# Mutating a Minibinder Against a GyrI-like Protein

The target was a GyrI-like domain-containing protein from an unclassified Acutalibacter.

Target sequence: MLTENAVIERVHLDTPIYMTGLSLVSSGLPPAFESLGLLWDRFHNNGSIPYTVDPPVEIGVSINNKDYLVGCQTFIQGQGSGLTSFTIPVGDYIKGSFSAGSFGELVDERLQTIWEDISRWAGEHGIVLSDSFSVEVYPQNTVDLERPEMYCLCPIKGTDL

Starting binder sequence: SDEEDIFDEEFIDKAINNFKAMMEFYRKIRKIWREAKEKGDSEDRKRLAKILEKVLKHLEKRADTFKNKSPRFGFFFSLFKLYLEYIIEFLRKQ

The predicted pose of the binder on its target:
């Protein structure tokens, strides 16, 4: 059962999405779940990042069994001193879009469960997902919306070749 | 005995079945770790280290089963294992 205000759909990215930011593994933060929030805090305090898209978009990337990256979308692939870049490739994805009554609810509750909805939807549609990475996309000013919203992307097997 | 029953293999499997359960388990371990760090004697720390080593061994045995649920879950599962290794190493140095 989909939760209220969630939409799961297959989409195709025609162009790559570039992001630049910080890596948990490279950060020197201890291997603890509290370090994820500290990484976002550090990113928000990191001065301006070159080539950031307008309006701004923030991105989180979970790299299976390896790393978590936080940053913003850039319109070219690039890397400043002390920064990490990741390219979300052209290809097919399952997109899960959702909203909540607060930003806290969005990230602490809905973000944590959307993956089960995506996985179930993919199975119901005979779609095999890639296990290499997943993407969290935070639209401009989502914390300021009456109902904050975001979406996630999960690559379909073959997109991450 | 009750603490040993809490961390048997069946308990661990239920605790890592999904992200919410894994975070609850993580918080419980963190609380126990804080108490051992602040108030524990040498024997308490040795006992905790043995318990956590059993947990870690079980997670490693189940790694292939759980890392493929999703990339986000796979990352969190690996982070939880690294956390356990981190605190076991600390406990062994005491």
């Amino acid at each position: 059962m989909l939760t209220e205000n969630a939409v799961i759909e297959r989409v195709h990215l025609d162009t790559p999405i570039y992001m630049t930011g910080l890596s948990l593994v490279s950060s020197g933060l201890p291997p603890a779940f509290e370090s994820l929030g500290l990484l976002w805090d550090r990113f928000h305090n990191n001065g301006s990042i070159p080539y950031t898209v307008d309006p701004p978009v923030e991105i989180g990337v979970s790299i299976n069994n390896k790393d978590y990256l936080v940053g913003c979308q850039t319109f070219i692939q690039g890397q400043g001193s002390g920064l990490t870049s990741f390219t979300i490739p052209v290809g097919d994805y399952i997109k899960g879009s959702f909203s909540a009554g607060s930003f806290g609810e969005l990230v602490d509750e809905r973000l944590q469960t959307i993956w089960e909805d995506i996985s179930r939807w993919a199975g119901e549609h005979g779609i095999v997902l890639s296990d290499s990475f997943s993407v969290e996309v935070y639209p401009q000013n989502t914390v300021d919306l009456e109902r904050p919203e975001m979406y996630c992307l999960c690559p379909i097997k073959g997109t991450d070749l | 005995s009750d603490e040993e029953d809490i961390f048997d293999e069946e308990f661990i499997d239920k605790a890592i079945n999904n992200f919410k359960a894994m975070m609850e388990f993580y918080r419980k371990i963190r609380k126990i770790w804080r108490e051992a760090k602040e108030k524990g004697d040498s024997e308490d720390r040795k006992r905790l280290a043995k318990i956590l080593e059993k947990v870690l061994k079980h997670l490693e045995k189940r790694a292939d089963t759980f890392k493929n649920k999703s990339p986000r879950f796979g990352f969190f599962f690996s982070l939880f294992k690294l956390y356990l290794e981190y605190i076991i190493e600390f406990l062994r140095k005491q």

All structures and changes in binding described here were computed, not measured in the laboratory.

## Helix 4 and its surroundings

The first variant carried p.Phe76Leu in helix 4 of the binder, where the phenylalanine lay against target residues Phe33 and Leu36. It outperformed the starting design in silico and became the incumbent, the design on which further mutations were made. Leu76 kept only the Phe33 contact, but binder Met22 now reached target Phe33, binder Leu79 reached target Leu24, and binder Arg72 hydrogen-bonded to target Gln112. The smaller hydrophobic side chain may have let its neighbors settle closer.

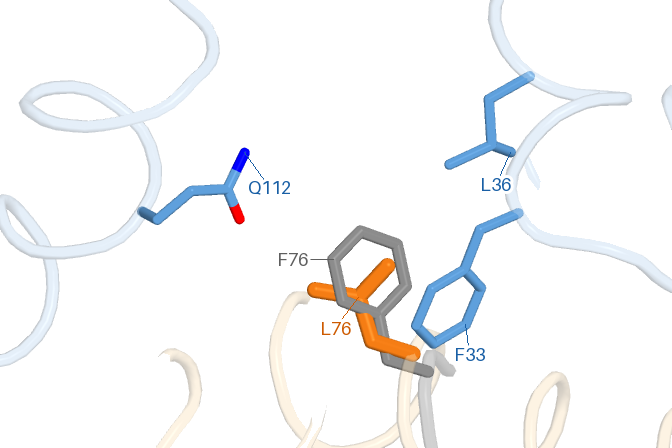
The p.Phe76Leu site, with the old side chain in gray, the new one in orange, and target residues Phe33, Leu36 and Gln112 in blue. Only one of the repeated predictions is pictured each time, with dashes for its possible hydrogen bonds; the description keeps to bonds found in a majority of the models.

In the same helix, p.Gly74Lys added a long, positive side chain where glycine had only grazed the target's Asn65. This variant scored below the incumbent. Lys74 formed a salt bridge with target Asp131, while other contacts shifted, and binder Met22 and Arg72 parted from target Phe33 and Leu111, respectively. The new charge pair perhaps failed to repay the cost of accommodating lysine.

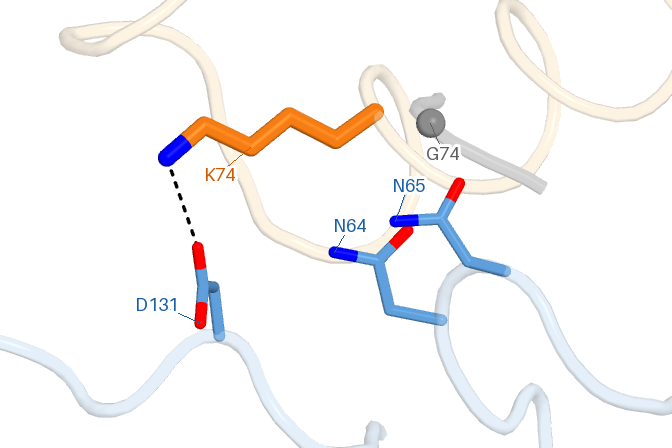
The p.Gly74Lys mutation beside target Asn64, Asn65 and Asp131.

The mutation p.Lys28Ala shortened a helix 2 residue that had no lasting contact with the target. The variant scored about level with the incumbent and was not kept. Alanine made no steady contact either, which probably explained the indifference, although binder Arg72 traded its hydrogen bond to target Gln112 for one to Ser62.

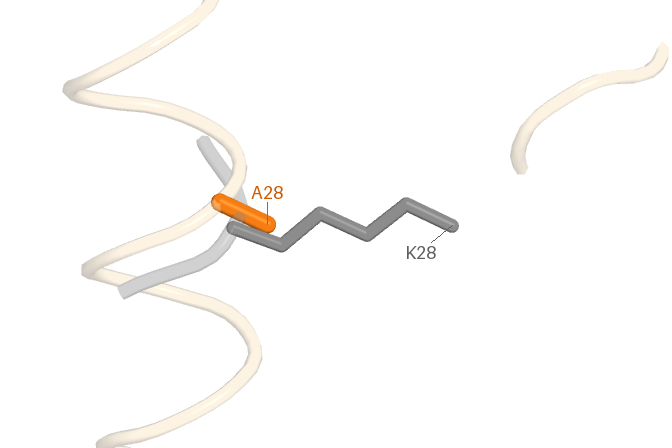
The p.Lys28Ala site, with no target residue near enough to be drawn.

Back in helix 4, p.Leu79Val altered a side chain nestled among the target's Leu24, Pro31, Ala32, Phe33 and Leu36. The variant scored far below the incumbent. Valine reached only Ala32 and Phe33, and binder Tyr83 lost touch with target Pro31. Being shorter and branched close to the backbone, valine probably left this hydrophobic patch underfilled; it is also less suited to a helix than leucine.

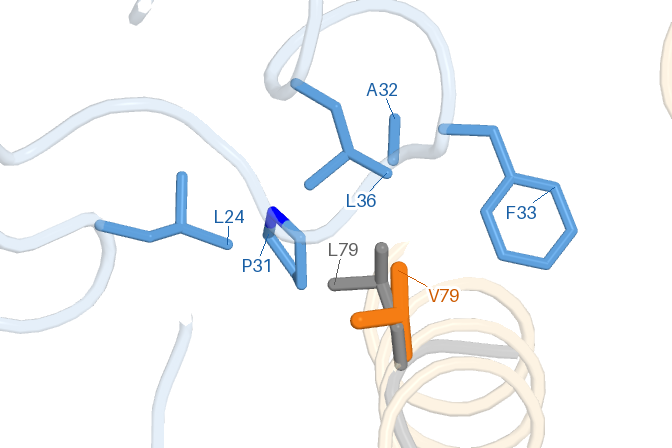
The p.Leu79Val mutation among target Leu24, Pro31, Ala32, Phe33 and Leu36.

With p.Arg72Glu, a charge in helix 4 was reversed. The arginine had rested against target Leu111 and Trp115, hydrogen-bonded to Gln112 and formed a salt bridge with Glu136. The variant underperformed the incumbent in silico. Glu72 still touched Trp115 and hydrogen-bonded to target Ser62, but its negative charge sat close to Glu136, so an attraction had likely become a repulsion.

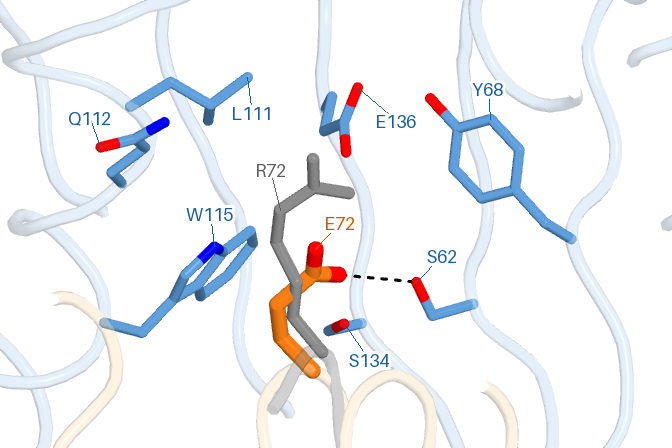
The p.Arg72Glu site with target Ser62, Tyr68, Leu111, Gln112, Trp115, Ser134 and Glu136.

## The target surface around Leu24, Phe33 and Leu36

In helix 2, p.Tyr26Leu replaced a tyrosine that lay along target Phe33 and Glu34, hydrogen-bonding to Glu34 and to the backbone of Phe33. The variant underperformed the incumbent in silico by a wide margin, and the binder could not be placed reliably on the target. Leucine has neither a flat ring nor a hydroxyl group, and the loss of either or both may have been responsible.

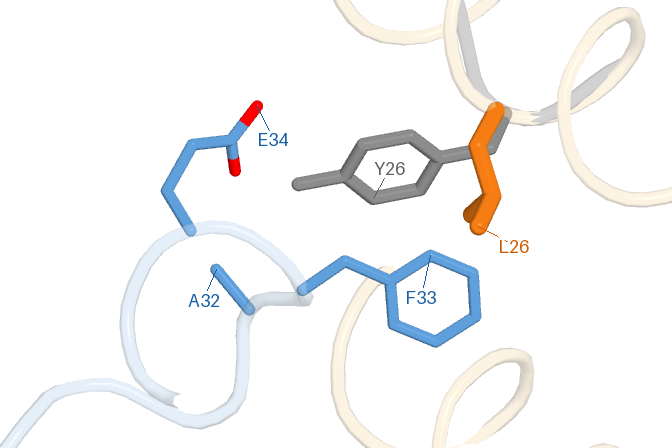
The p.Tyr26Leu variant laid onto the earlier design's pose, with target Ala32, Phe33 and Glu34.

The mutation p.Phe75Gln put a polar amide in place of a helix 4 ring that contacted target Leu24, Leu36, Asp67 and Tyr68. It scored far below the incumbent. The modelled complex was too uncertain for new contacts to be assigned, but glutamine was plausibly a poor substitute for a broad nonpolar surface between the target's leucines and tyrosine.

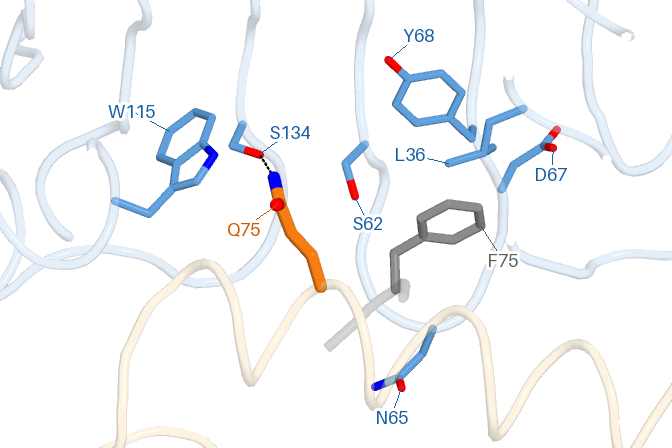
The p.Phe75Gln site with target Leu36, Ser62, Asn65, Asp67, Tyr68, Trp115 and Ser134.

Next, p.Leu79Lys introduced a charge where the binder's leucine met target Leu24, Pro31, Ala32, Phe33 and Leu36. This variant greatly underperformed the incumbent in silico, and no trustworthy arrangement of the two proteins emerged. Burying an ammonium group among nonpolar side chains would be costly. Together with the valine result, this suggested that the site needed both the reach and the hydrophobicity of leucine.

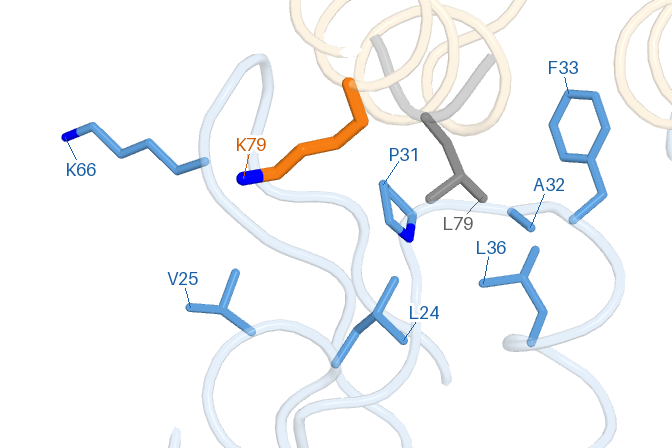
The p.Leu79Lys mutation with target Leu24, Val25, Pro31, Ala32, Phe33, Leu36 and Lys66.

The mutation p.Phe75Tyr added a hydroxyl to the binder ring facing target Leu24, Leu36, Asp67 and Tyr68. The result scored far below the incumbent. Tyr75 retained Asp67 and Tyr68, touched target Ser62 and made a backbone hydrogen bond with Asn64, but it left both leucines. Binder Leu79 also lost target Leu24. The hydroxyl seemed to steer the ring toward polar surroundings, and new hydrogen bonds elsewhere did not compensate. As with glutamine, added polarity appeared to be the problem.

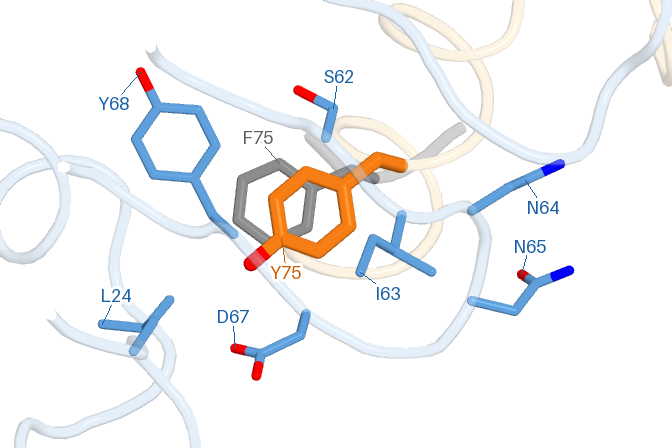
The p.Phe75Tyr site with target Leu24, Ser62, Ile63, Asn64, Asn65, Asp67 and Tyr68.

## The flanks of the interface and the binder loop

Farther along helix 4, p.Leu82Asp placed a short acidic side chain where leucine had touched only the target's Pro31. The variant scored above the incumbent and replaced it, so this mutation was carried forward with p.Phe76Leu. Asp82 still contacted Pro31, while binder Arg72 lost its links to target Leu111 and Gln112. These contacts did not explain the gain, though a position partly open to water might favor a charged residue.

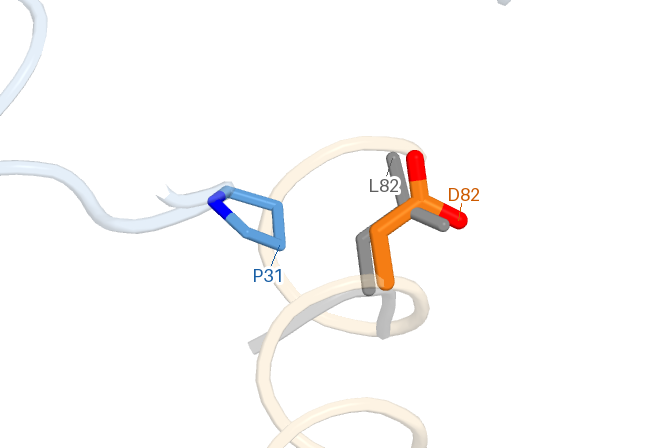
The p.Leu82Asp mutation next to target Pro31.

In helix 2, p.Met23Tyr exchanged a flexible side chain resting on target Phe33 for an aromatic one. The variant roughly matched the incumbent in silico, and methionine stayed. Tyr23 touched the same phenylalanine, which binder Phe19 now reached as well. Either side chain apparently covered this surface adequately.

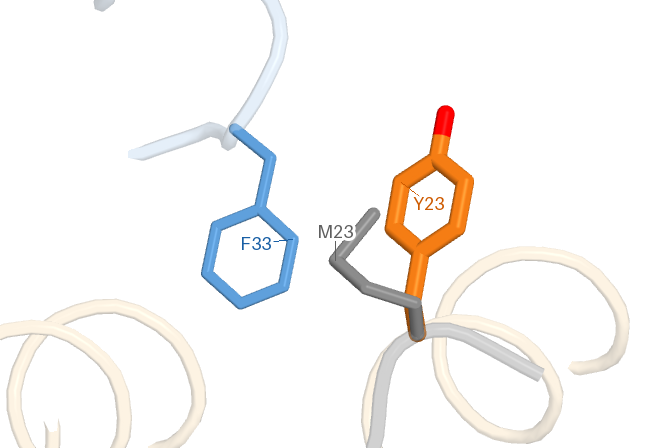
The p.Met23Tyr mutation next to target Phe33.

The mutation p.Lys67Leu fell in the binder loop before helix 4, at a lysine with no persistent target partner. It scored about the same as the incumbent and was set aside. Leu67 did reach target Asn65, but a nonpolar side chain against a polar amide probably offered little.

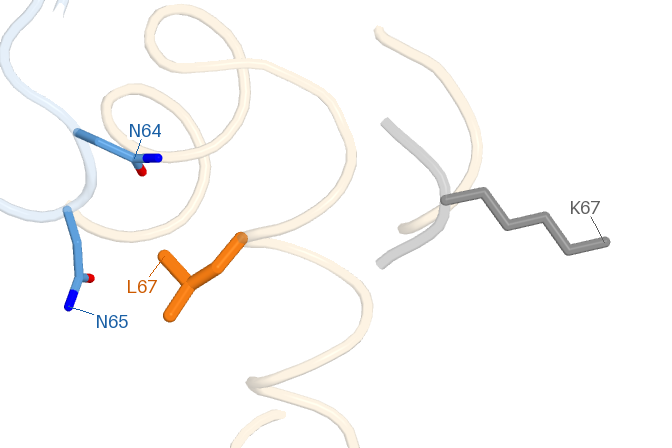
The p.Lys67Leu site, with the old binder laid onto the new pose, beside target Asn64 and Asn65.

In the same loop, p.Ser70Asp changed a serine that leaned on target Trp115. This variant underperformed the incumbent in silico. Asp70 kept the tryptophan contact, but binder Pro71 lost target Asn64, and binder Phe75 and Leu79 both lost target Leu24. The larger, charged residue may have nudged helix 4 out of its hydrophobic seat.

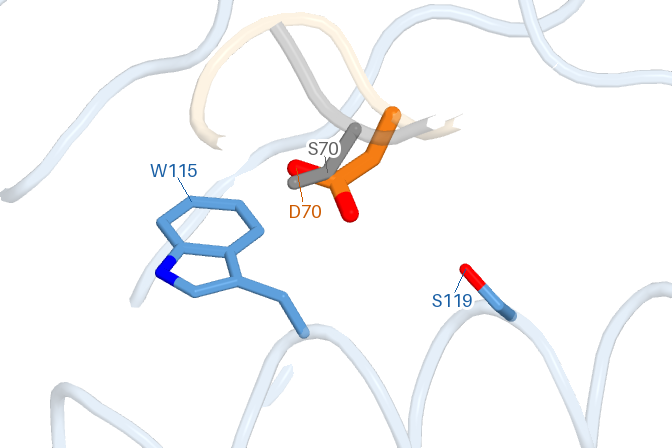
The p.Ser70Asp mutation with target Trp115 and Ser119.

With p.Met22Leu, one hydrophobic residue replaced another at a helix 2 position bordering target Phe33. The variant scored on a par with the incumbent and was not adopted. Leucine preserved the contact and nothing else changed at the interface, suggesting that the two side chains served equally well.

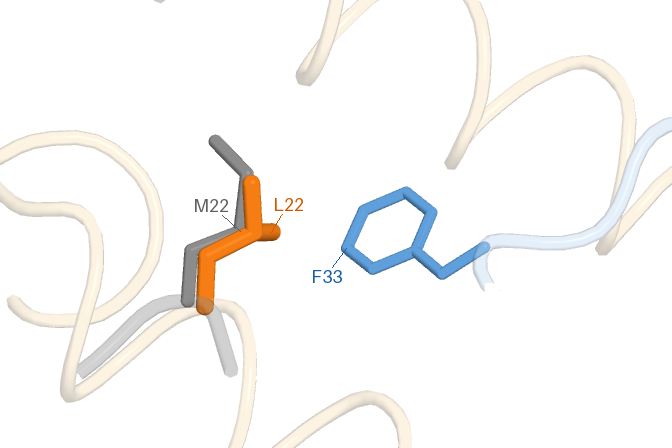
The p.Met22Leu mutation beside target Phe33.

The mutation p.Tyr86Trp enlarged a helix 4 ring that lay over the target's Pro30 and Pro31. In silico it was about even with the incumbent, which kept its tyrosine. Tryptophan covered the same prolines, and binder Arg72 regained its hydrogen bond to target Gln112. Aromatic faces often pair well with proline, and the smaller ring was presumably sufficient.

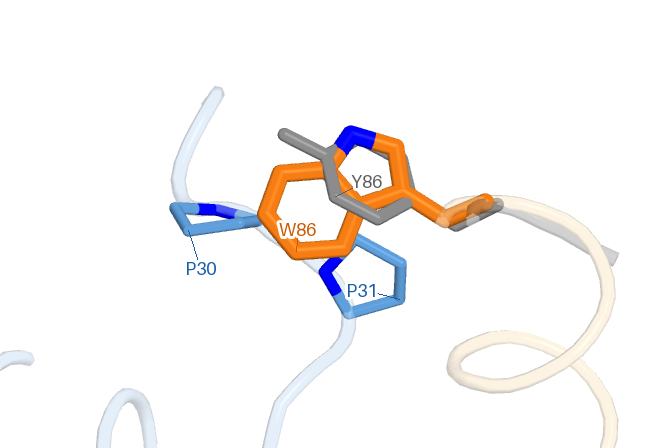
The p.Tyr86Trp mutation with target Pro30 and Pro31.

## Helix 2 opposite the target's Gln112

The mutation p.Phe19Ile substituted a branched aliphatic side chain for a helix 2 ring that touched target Gln112. The variant outperformed the incumbent in silico and took its place. Ile19 contacted target Trp115 as well as Gln112. Backbone-mediated hydrogen bonds also appeared between binder Arg72 and target Ser134 and between binder Ser78 and target Asn65, although binder Met22 left target Phe33. The more compact residue may have fitted better beside the tryptophan and let helix 4 sit more snugly.

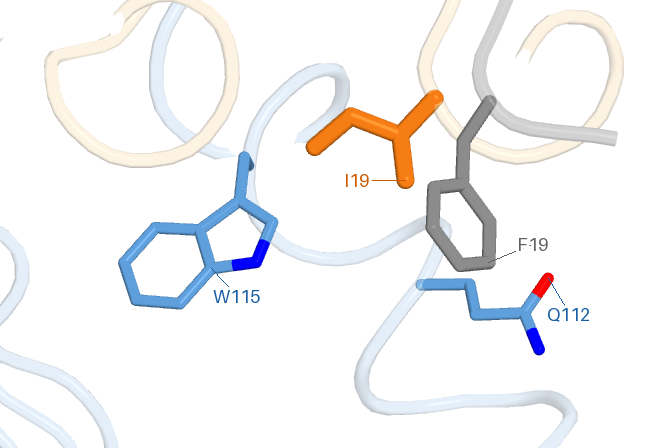
The p.Phe19Ile mutation with target Gln112 and Trp115.

On this new background, p.Met23Tyr was tried again, with the methionine now touching both Phe33 and Gln112 of the target. It scored about level with the incumbent and was not retained. Tyr23 kept both partners; binder Met22 recovered target Phe33, while binder Arg72 lost its backbone hydrogen bond with target Ser134. The position again seemed to accept either large side chain.

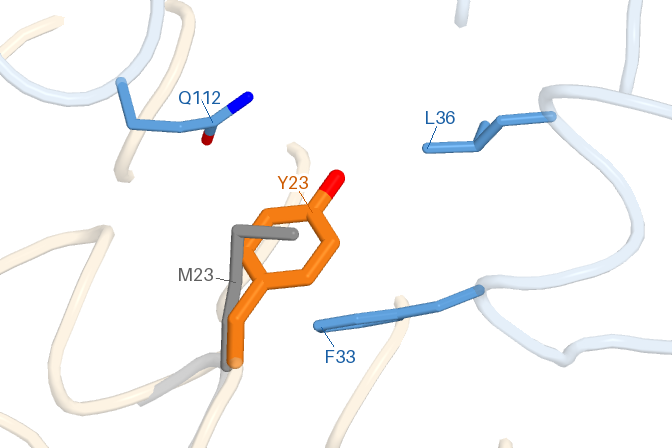
The p.Met23Tyr mutation with target Phe33, Leu36 and Gln112.

## The interface as a whole

The best design combined p.Phe19Ile, p.Phe76Leu and p.Leu82Asp. It scored far above the starting binder, and its interface was predicted with confidence.

Final binder sequence: SDEEDIFDEEFIDKAINNIKAMMEFYRKIRKIWREAKEKGDSEDRKRLAKILEKVLKHLEKRADTFKNKSPRFGFLFSLFKDYLEYIIEFLRKQ

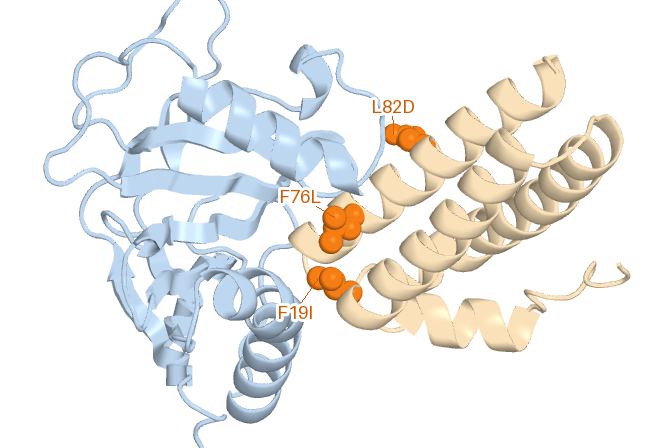
The whole final complex, with the target in pale blue, the binder in pale orange and the side chains that differ from the start as orange spheres.

Above all, the predictions favored a binder that filled the target's hydrophobic surface around Leu24, Phe33 and Leu36. This called for a nonpolar ring at binder position 75 and a full-length leucine at 79, together with a tyrosine at 26 able to lie against and hydrogen-bond to target Phe33 and Glu34. Arginine at binder position 72 supplied a complementary charge for target Glu136.

Around these anchors, the predictions preferred aliphatic side chains to phenylalanine at binder positions 19 and 76, and aspartate to leucine at 82. Positions 22, 23, 28, 67 and 86 tolerated the replacements tried without benefit. The binder changes to avoid, as modelled, were added polarity at 75, a shorter or charged side chain at 79 and leucine at 26, followed by the less damaging acidic residues at 70 or 72 and lysine at 74.